Student: The target is UPF0147 protein EF806_02545 from Euryarchaeota, possibly just one domain of it: MMSTKEETIRECVDIIEKIIADASVPKNIRRVVGEVRSNILDESKDIPMRATMAISLLEEISSDSNMPLPTRTKIWEVISLLETISVD

The starting design is a 77-residue minibinder: MTEKERRIFKELFKGFRSLKYLLMLLEKGRFKEAFEAVEANMGISEPRAKGGNPYFIKMYSNLKKAYKIVKKLAEAQ

Computed backbone of the complex, before any changes:
């Protein structure tokens, strides 16, 4: 049985993987989201640190260019979820 | 957008990093895009708020307060 924080991480990764797999998403966005995935899964750092770093990366690309609304919405969802595990 | 409206949005969104983009759209006068972002974030937050998550309860509540103001701004543009 996974903890609530681990369940949240899994949900974030699931959403992120949909972005990475979507060929209609620009390559530069998919590359940054891949970096976010690696960061979220990096067990050498505690969960609040992973969440804070991941949010910062996602905020940077959400200010970028002509991202379609469905992709932008997925990014907002991940940021919101990560925020729930970045604080106590 | 009035100075009072700007202060309201800053207060409503300051606790939510996912809403920084929405605040930026409002500050730049991109009101139709801001309204779409309000609707999207209400869709993200509402089911989780109804499920009892305190973070999403507050997020959804604040988005509801912003909704009418942003809709009016978007329609005037």
């Amino acid at each position: 049985m996974m903890s609530t924080k681990e369940e949240t991480i899994r949900e974030c990764v699931d959403i992120i993987e949909k972005i990475i797999a979507d060929a209609s998403v620009p390559k530069n966005i998919r590359r940054v989201v891949g970096e976010v995935r690696s960061n979220i899964l990096d067990e050498s750092k505690d969960i609040p640190m992973r969440a804070t770093m991941a949010i910062s990366l996602l905020e940077e690309i959400s200010s970028d260019s002509n991202m379609p609304l469905p992709t932008r919405t997925k990014i907002w969802e991940v940021i919101s979820l990560l925020e729930t595990i970045s604080v106590d | 957008m009035t100075e009072k409206e700007r202060r309201i949005f800053k207060e409503l969104f300051k606790g939510f990093r996912s809403l920084k983009y929405l605040l930026m759209l409002l500050e730049k006068g991109r009101f139709k895009e801001a309204f779409e972002a309000v609707e999207a974030n209400m869709g993200i937050s509402e089911p989780r708020a109804k499920g009892g998550n305190p973070y999403f309860i507050k997020m959804y509540s604040n988005l509801k307060k912003a909704y009418k103001i942003v809709k009016k701004l978007a329609e005037a543009q």

Where do they meet?

Tutor: On a helical surface of the target that includes Trp76, Ser80, Leu81 and Thr84, along with the acidic Glu11, Glu59, Glu77 and Glu83. The binder faces it with helices 2, 3 and 4. All structures and binding outcomes here come from computation, not experiment. Each round changes binder residues in the baseline, the best design so far, and is judged against it.

Student: What happens with alanine in place of Phe56? That helix 4 ring lies against the target's Ser80, Leu81 and Thr84.

Tutor: Predicted binding is greatly reduced. No reliable complex emerges, probably because a methyl group cannot cover the surface the ring does.

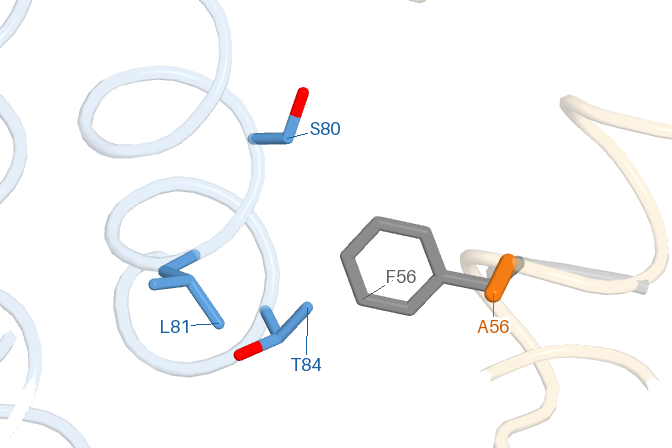
Alanine in place of binder Phe56 near Ser80, Leu81 and Thr84, with the old side chain gray, the new one orange and target residues blue. These views use one predicted model apiece and draw its polar contacts as dashes; the text follows the consensus of the predictions, so the two can differ.

Student: Next door, Tyr55 touches the target's Ser80, Glu83 and Thr84 and hydrogen-bonds to Glu83. What about aspartate in place of Tyr55?

Tutor: It is predicted to be damaging. The binder sits differently, and Asp55 finds no lasting partner. Losing the ring and putting negative charge near the target's Glu83 may both count.

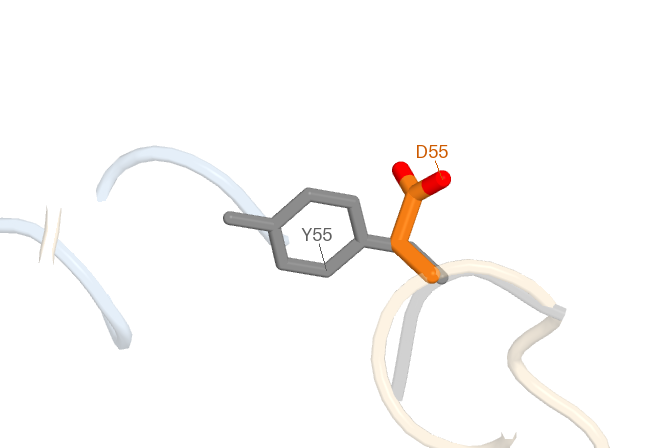
Aspartate in place of binder Tyr55, with no target residue drawn.

Student: Take arginine in place of Phe16 and asparagine in place of Arg17. Phe16, in a loop, grazes the target's Glu83. Arg17, on helix 2, meets the target's Ile55, forms a salt bridge with its Glu59 and hydrogen-bonds to its Glu83 through the backbone.

Tutor: Predicted binding is sharply reduced, with no dependable placement. Asparagine may be too short to cover the target's Ile55, but either substitution could be responsible.

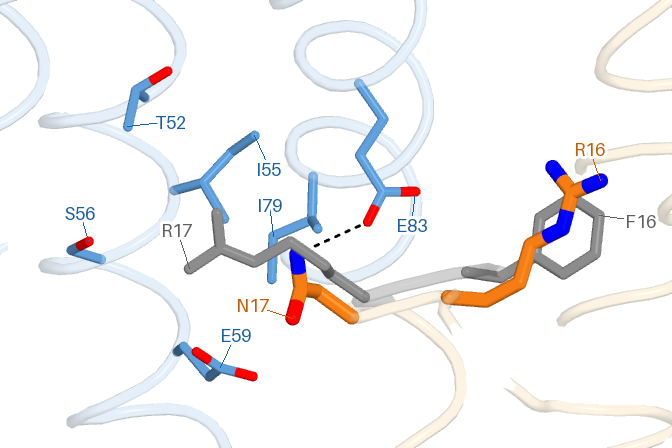
Arginine in place of binder Phe16 and asparagine in place of Arg17, near target Ile55, Glu59 and Glu83.

Student: How about serine in place of Ala37, which faces the target's Trp76 from helix 3, with tyrosine in place of Phe56, the ring beside its Leu81?

Tutor: The pair is predicted to be very damaging, and the docking becomes uncertain. Each adds a hydroxyl at a largely nonpolar contact, where shedding water could be costly.

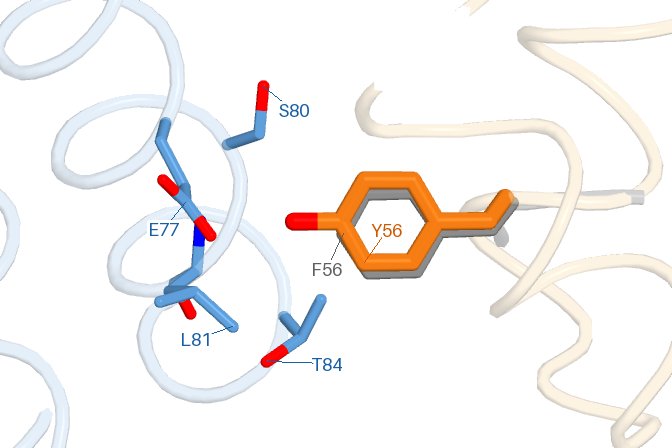
Tyrosine in place of binder Phe56, near target Ser80, Leu81 and Thr84.

Student: Now arginine in place of Tyr21, aspartate in place of Glu36 and arginine in place of Ala40. Tyr21 touches the target's Ser63, Arg72 and Trp76, hydrogen-bonding to Arg72. Glu36 brushes its Leu69, and Ala40 meets its Thr73 and Trp76.

Tutor: Predicted binding is much reduced, and no clear arrangement remains. Arg21 might repel the target's Arg72, while Arg40 might crowd its Trp76.

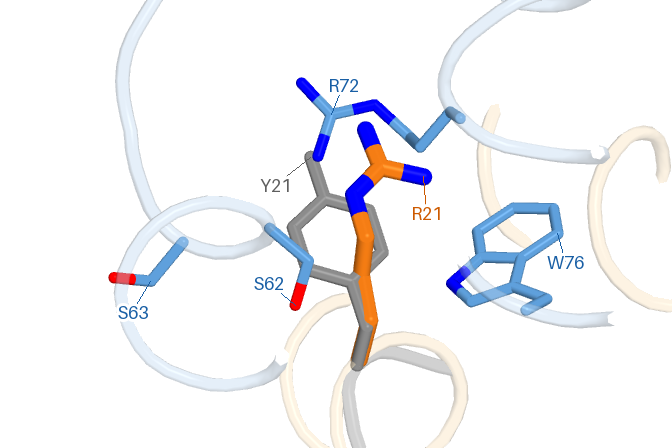
Arginine in place of binder Tyr21, near target Ser63, Arg72 and Trp76.

Student: What of serine in place of Ala40, tryptophan in place of Tyr55 and isoleucine in place of Met59? Ala40 adjoins the target's Trp76, Tyr55 bonds to its Glu83, and Met59 just reaches its Ser80.

Tutor: Together they are predicted to be severely damaging. The binder cannot be placed reliably. Added polarity at 40 or bulk at 55 could explain it, though no substitution is isolated.

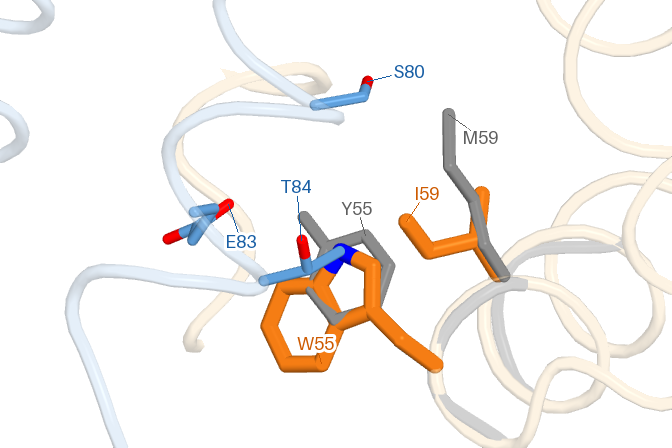
Tryptophan in place of binder Tyr55 and isoleucine in place of Met59, near target Ser80, Glu83 and Thr84.

Student: Ser18 nestles against the target's Trp76, Ile79 and Ser80, with a hydrogen bond to Ser80. Suppose we have glutamate in place of Ser18, plus asparagine in place of Tyr55, the ring by the target's Glu83.

Tutor: Predicted binding is strongly reduced, leaving no credible complex. Glutamate may force a charge into a tight spot, and asparagine gives up the ring's broad surface.

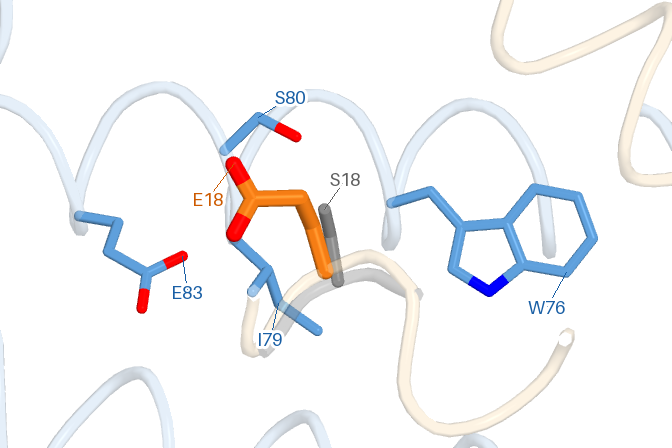
Glutamate in place of binder Ser18, near target Trp76, Ile79, Ser80 and Glu83.

Student: And valine in place of Ile44, which rests on the target's Thr73, Trp76 and Glu77 from helix 3?

Tutor: That is predicted to be highly damaging, and the binding position is left unresolved. Valine is only one carbon smaller, so this contact seems to need isoleucine's reach.

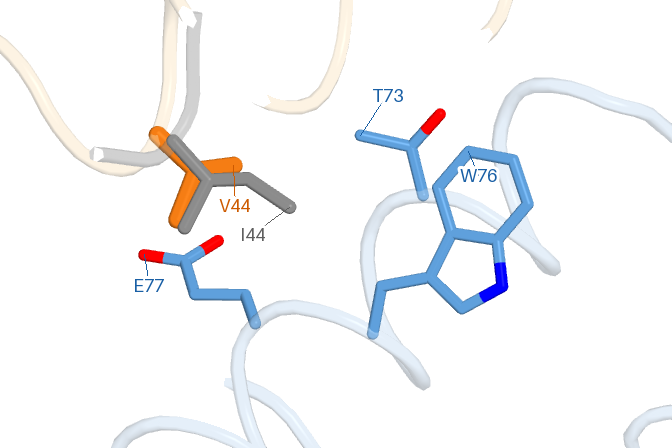
Valine in place of binder Ile44, near target Thr73, Trp76 and Glu77.

Student: Consider tryptophan in place of Asn41 and lysine in place of Arg48. Asn41 touches the target's Trp76. Arg48 forms salt bridges with its Glu11 and Glu77 and leans on its Leu81.

Tutor: Predicted binding is heavily reduced, with no trustworthy fit. Tryptophan may be too large here. Lysine keeps the charge but lacks arginine's broad tip for spanning neighbouring carboxylates.

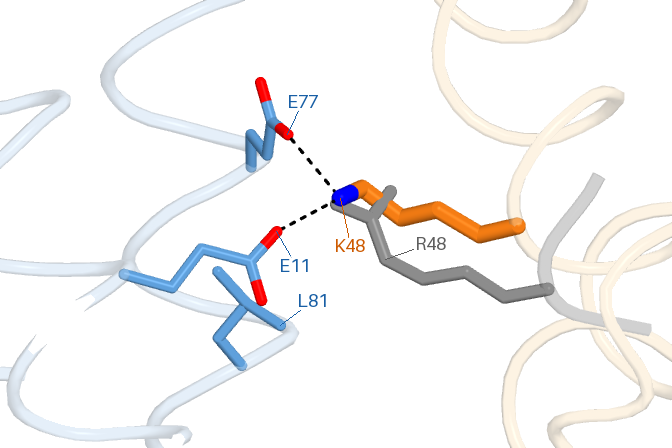
Lysine in place of binder Arg48, near target Glu11, Glu77 and Leu81.

Student: Lys20, on helix 2, has a salt bridge to the target's Glu59. What does glutamine in place of Lys20 do?

Tutor: It is predicted to be tolerated, with binding about unchanged. Gln20 holds no consistent contact, suggesting that the bridge adds little, as is common for charge pairs exposed to water. The baseline keeps Lys20.

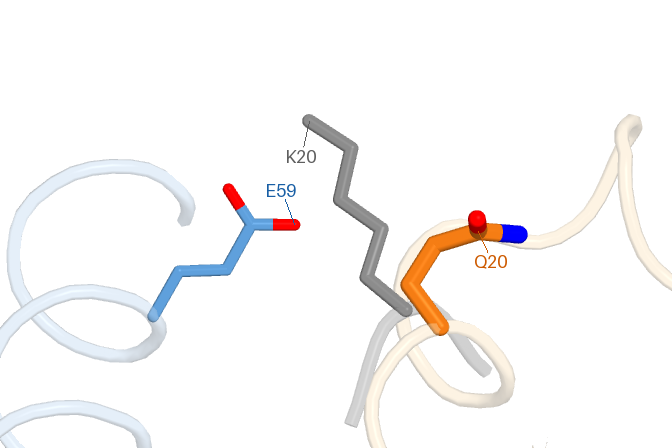
Glutamine in place of binder Lys20, near target Glu59.

Student: What about phenylalanine in place of Tyr55, whose hydroxyl bonds to the target's Glu83?

Tutor: Predicted binding is improved, and Phe55 enters the baseline. The hydrogen bond goes, but the ring still covers the target's Ser80, Glu83 and Thr84. Perhaps that bond never repays the cost of stripping water from the hydroxyl.

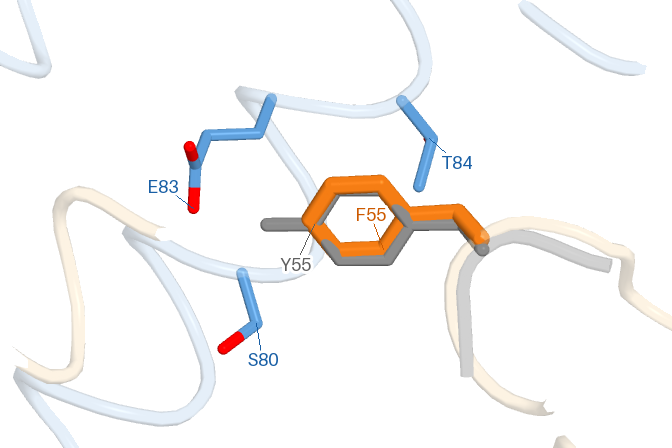
Phenylalanine in place of binder Tyr55, near target Ser80, Glu83 and Thr84.

Student: Then take tyrosine in place of Phe55, on that same patch, with phenylalanine in place of Met59, which skims the target's Ser80.

Tutor: This is predicted to be damaging. Tyr55 regains its bond to the target's Glu83, Phe59 still only skims its Ser80, and binder Ser18 loses its packing against that serine. This fits the previous round, though Phe59 may contribute.

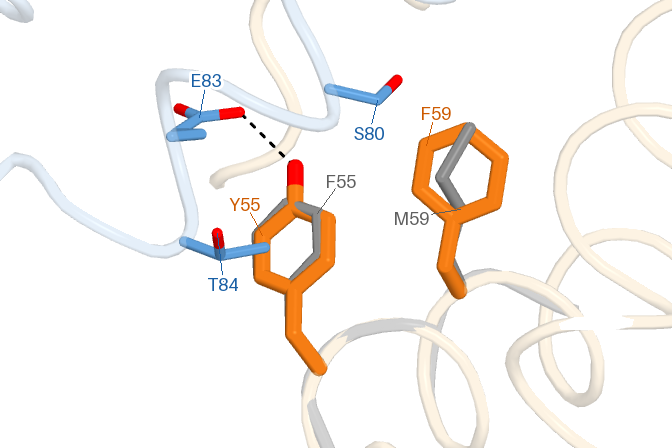
Tyrosine in place of binder Phe55 and phenylalanine in place of Met59, near target Ser80, Glu83 and Thr84.

Student: Ser18, Ala40 and Ile44 all touch the target's Trp76. How do phenylalanine in place of Ser18, leucine in place of Ala40 and leucine in place of Ile44 fare?

Tutor: Predicted binding is reduced. The binder relocates, with Leu40 against the target's Lys45, Met49 and Met53, Leu44 against its Met53 and Leu57, and Phe18 faintly touching its Thr52 and Met53. The added bulk probably cannot fit around the target's Trp76.

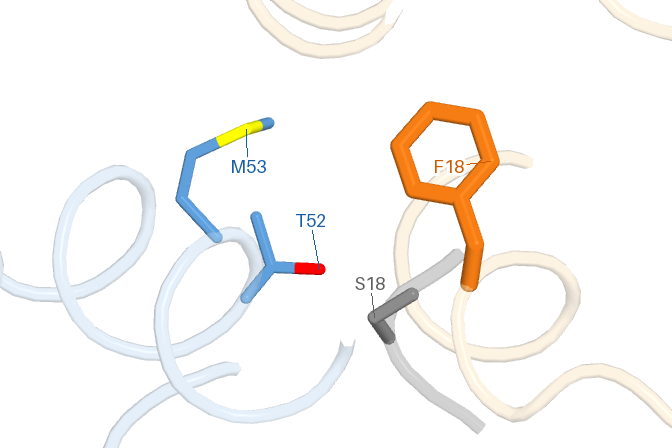
Phenylalanine in place of binder Ser18, near target Thr52 and Met53.

Student: Along helix 3, consider aspartate in place of Glu36, serine in place of Ala40 and aspartate in place of Asn41. Glu36 contacts the target's Leu69, Ala40 its Thr73 and Trp76, and Asn41 its Trp76.

Tutor: The set is predicted to be very damaging, and no definite complex forms. A hydroxyl and a new charge beside the tryptophan ring may be a poor match, especially on an acidic surface.

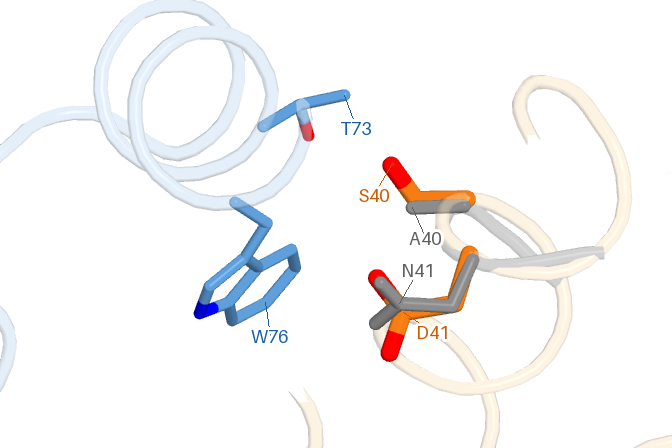
Serine in place of binder Ala40 and aspartate in place of Asn41, near target Thr73 and Trp76.

Student: How about leucine in place of Phe16, the loop residue in slight contact with the target's Glu83?

Tutor: Predicted binding is greatly reduced, and the placement becomes unreliable. The contacts don't explain this. Phe16 may support the binder's own shape, which could also bear on the earlier Arg16 result.

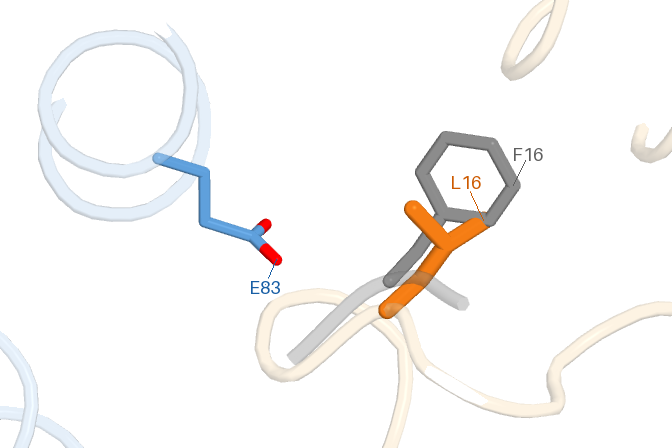
Leucine in place of binder Phe16, near target Glu83.

Student: Next is phenylalanine in place of Arg17, which meets the target's Ile55, Glu59 and Glu83, with tryptophan in place of Asn41, beside its Trp76.

Tutor: They are predicted to be severely damaging, with no convincing docking. Both variants carrying Trp41 behave this way, which casts suspicion on its bulk without proving it responsible.

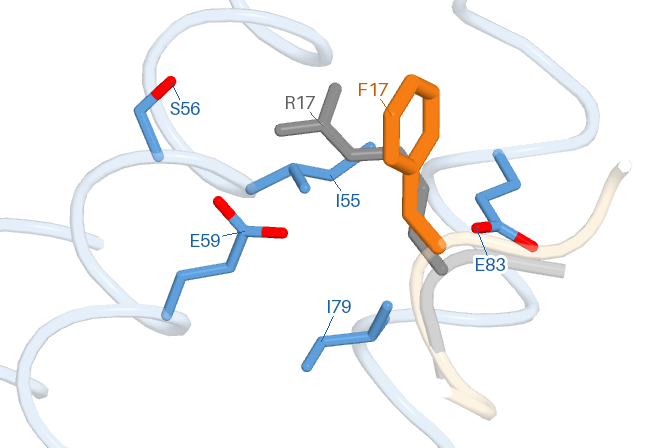
Phenylalanine in place of binder Arg17, near target Ile55, Glu59 and Glu83.

Student: What about tyrosine in place of Ala37, against the target's Trp76, and methionine in place of Phe55, against its Ser80, Glu83 and Thr84?

Tutor: Predicted binding is much reduced, and the interface cannot be pinned down. Tyrosine may overfill the space alanine occupies, while flexible methionine may substitute poorly for a flat ring.

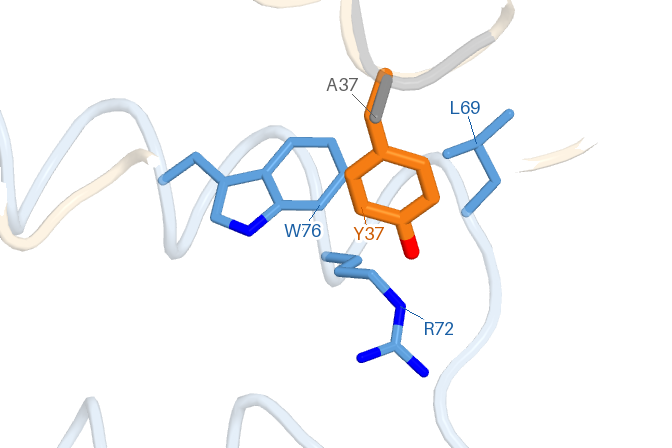
Tyrosine in place of binder Ala37, near target Leu69, Arg72 and Trp76.

Student: Suppose we have histidine in place of Asn41, next to the target's Trp76, and phenylalanine in place of Ile44, on its Thr73, Trp76 and Glu77.

Tutor: The pair is predicted to be advantageous, and both join the baseline. His41 stays against the target's Trp76, while Phe44 touches its Glu77 and Leu81. Binder Arg48 loses its contacts with those last residues, including the Glu77 salt bridge. Histidine's compact ring may suit the tryptophan, or Phe44 may add useful nonpolar contact.

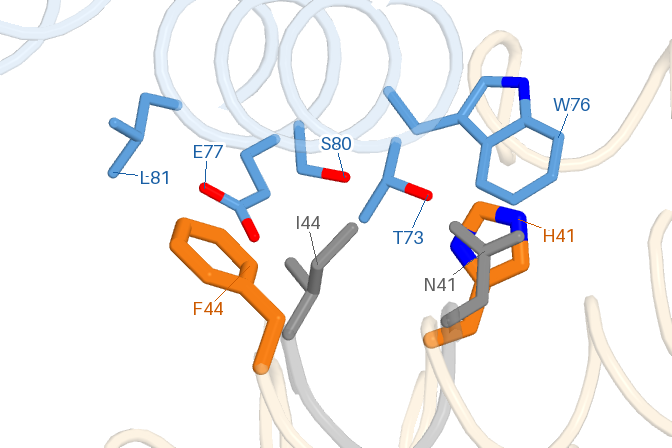
Histidine in place of binder Asn41 and phenylalanine in place of Ile44, near target Trp76, Glu77 and Leu81.

Student: Now take phenylalanine in place of Arg17, aspartate in place of Glu36 and isoleucine in place of Phe44. Arg17 touches the target's Ile55 and Glu83 and pairs with its Glu59, Glu36 grazes its Leu69, and Phe44 meets its Glu77 and Leu81.

Tutor: Predicted binding is improved, and all three are carried forward. Phe17 gives up the salt bridge but keeps the target's Ile55 and Glu83, backbone bond included. Asp36 still grazes its Leu69, and Ile44 returns to its Thr73, Trp76 and Glu77. Binder Arg48 recovers the Glu77 bridge and Ala40 its contact with Thr73, although Ser18 packs less against Ser80.

A nonpolar ring by the target's Ile55 and the restored bridge may both help, but the credit cannot be divided. Phe17 and Asp36 also fit here, so their earlier partners are the likelier cause of those losses.

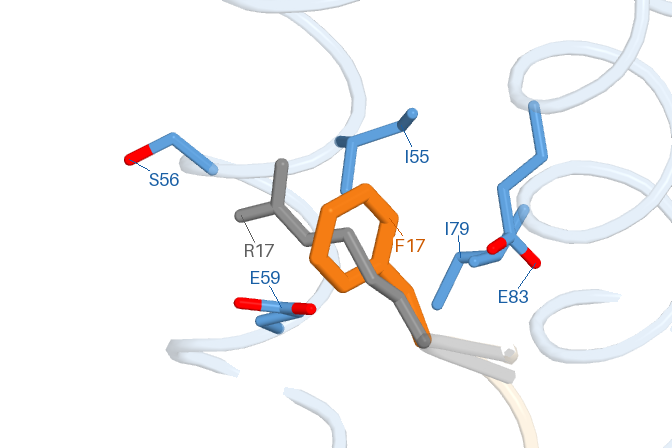
Phenylalanine in place of binder Arg17, near target Ile55, Glu59 and Glu83.

Student: Which design is best overall?

Tutor: This latest baseline, with Phe17, Asp36, His41 and Phe55 as its differences from the start. Its interface is modelled with confidence, and predicted binding is greatly improved over the starting design. Its sequence is: MTEKERRIFKELFKGFFSLKYLLMLLEKGRFKEAFDAVEAHMGISEPRAKGGNPFFIKMYSNLKKAYKIVKKLAEAQ

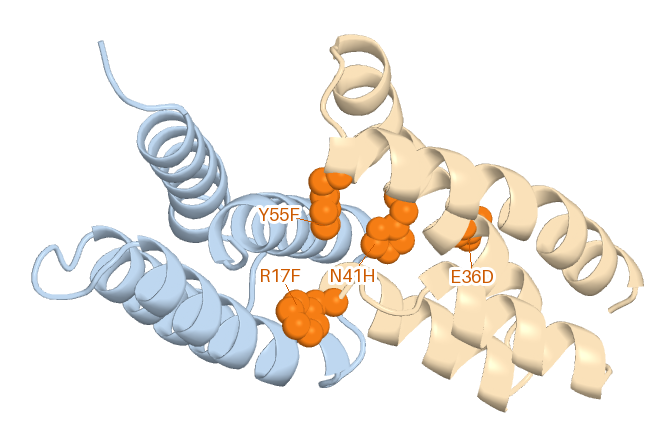
The final complex, with the target pale blue, the binder pale orange and side chains that differ from the start as orange spheres.

Student: So what does this target want from a binder?

Tutor: The predictions favor a close fit around the target's Trp76: small Ser18, Ala37 and Ala40, with Tyr21, His41 and Ile44 completing the surround. They favor plain phenylalanine rings at binder positions 55 and 56, over the target's Ser80, Leu81, Glu83 and Thr84. Phe17 suits the target's Ile55, Arg48 pairs with its Glu11 and Glu77, and Phe16 is worth keeping despite its slight contact. Salt bridges to the target's Glu59 appear dispensable.

They disfavor shrinking Ile44 or Phe56, leucine at 16, and tyrosine or aspartate at 55. Less certainly, because these changes come only in combinations, they argue against bulk or added polarity at 18, 37 and 40, tryptophan or aspartate at 41, and replacing Tyr21 or Arg48.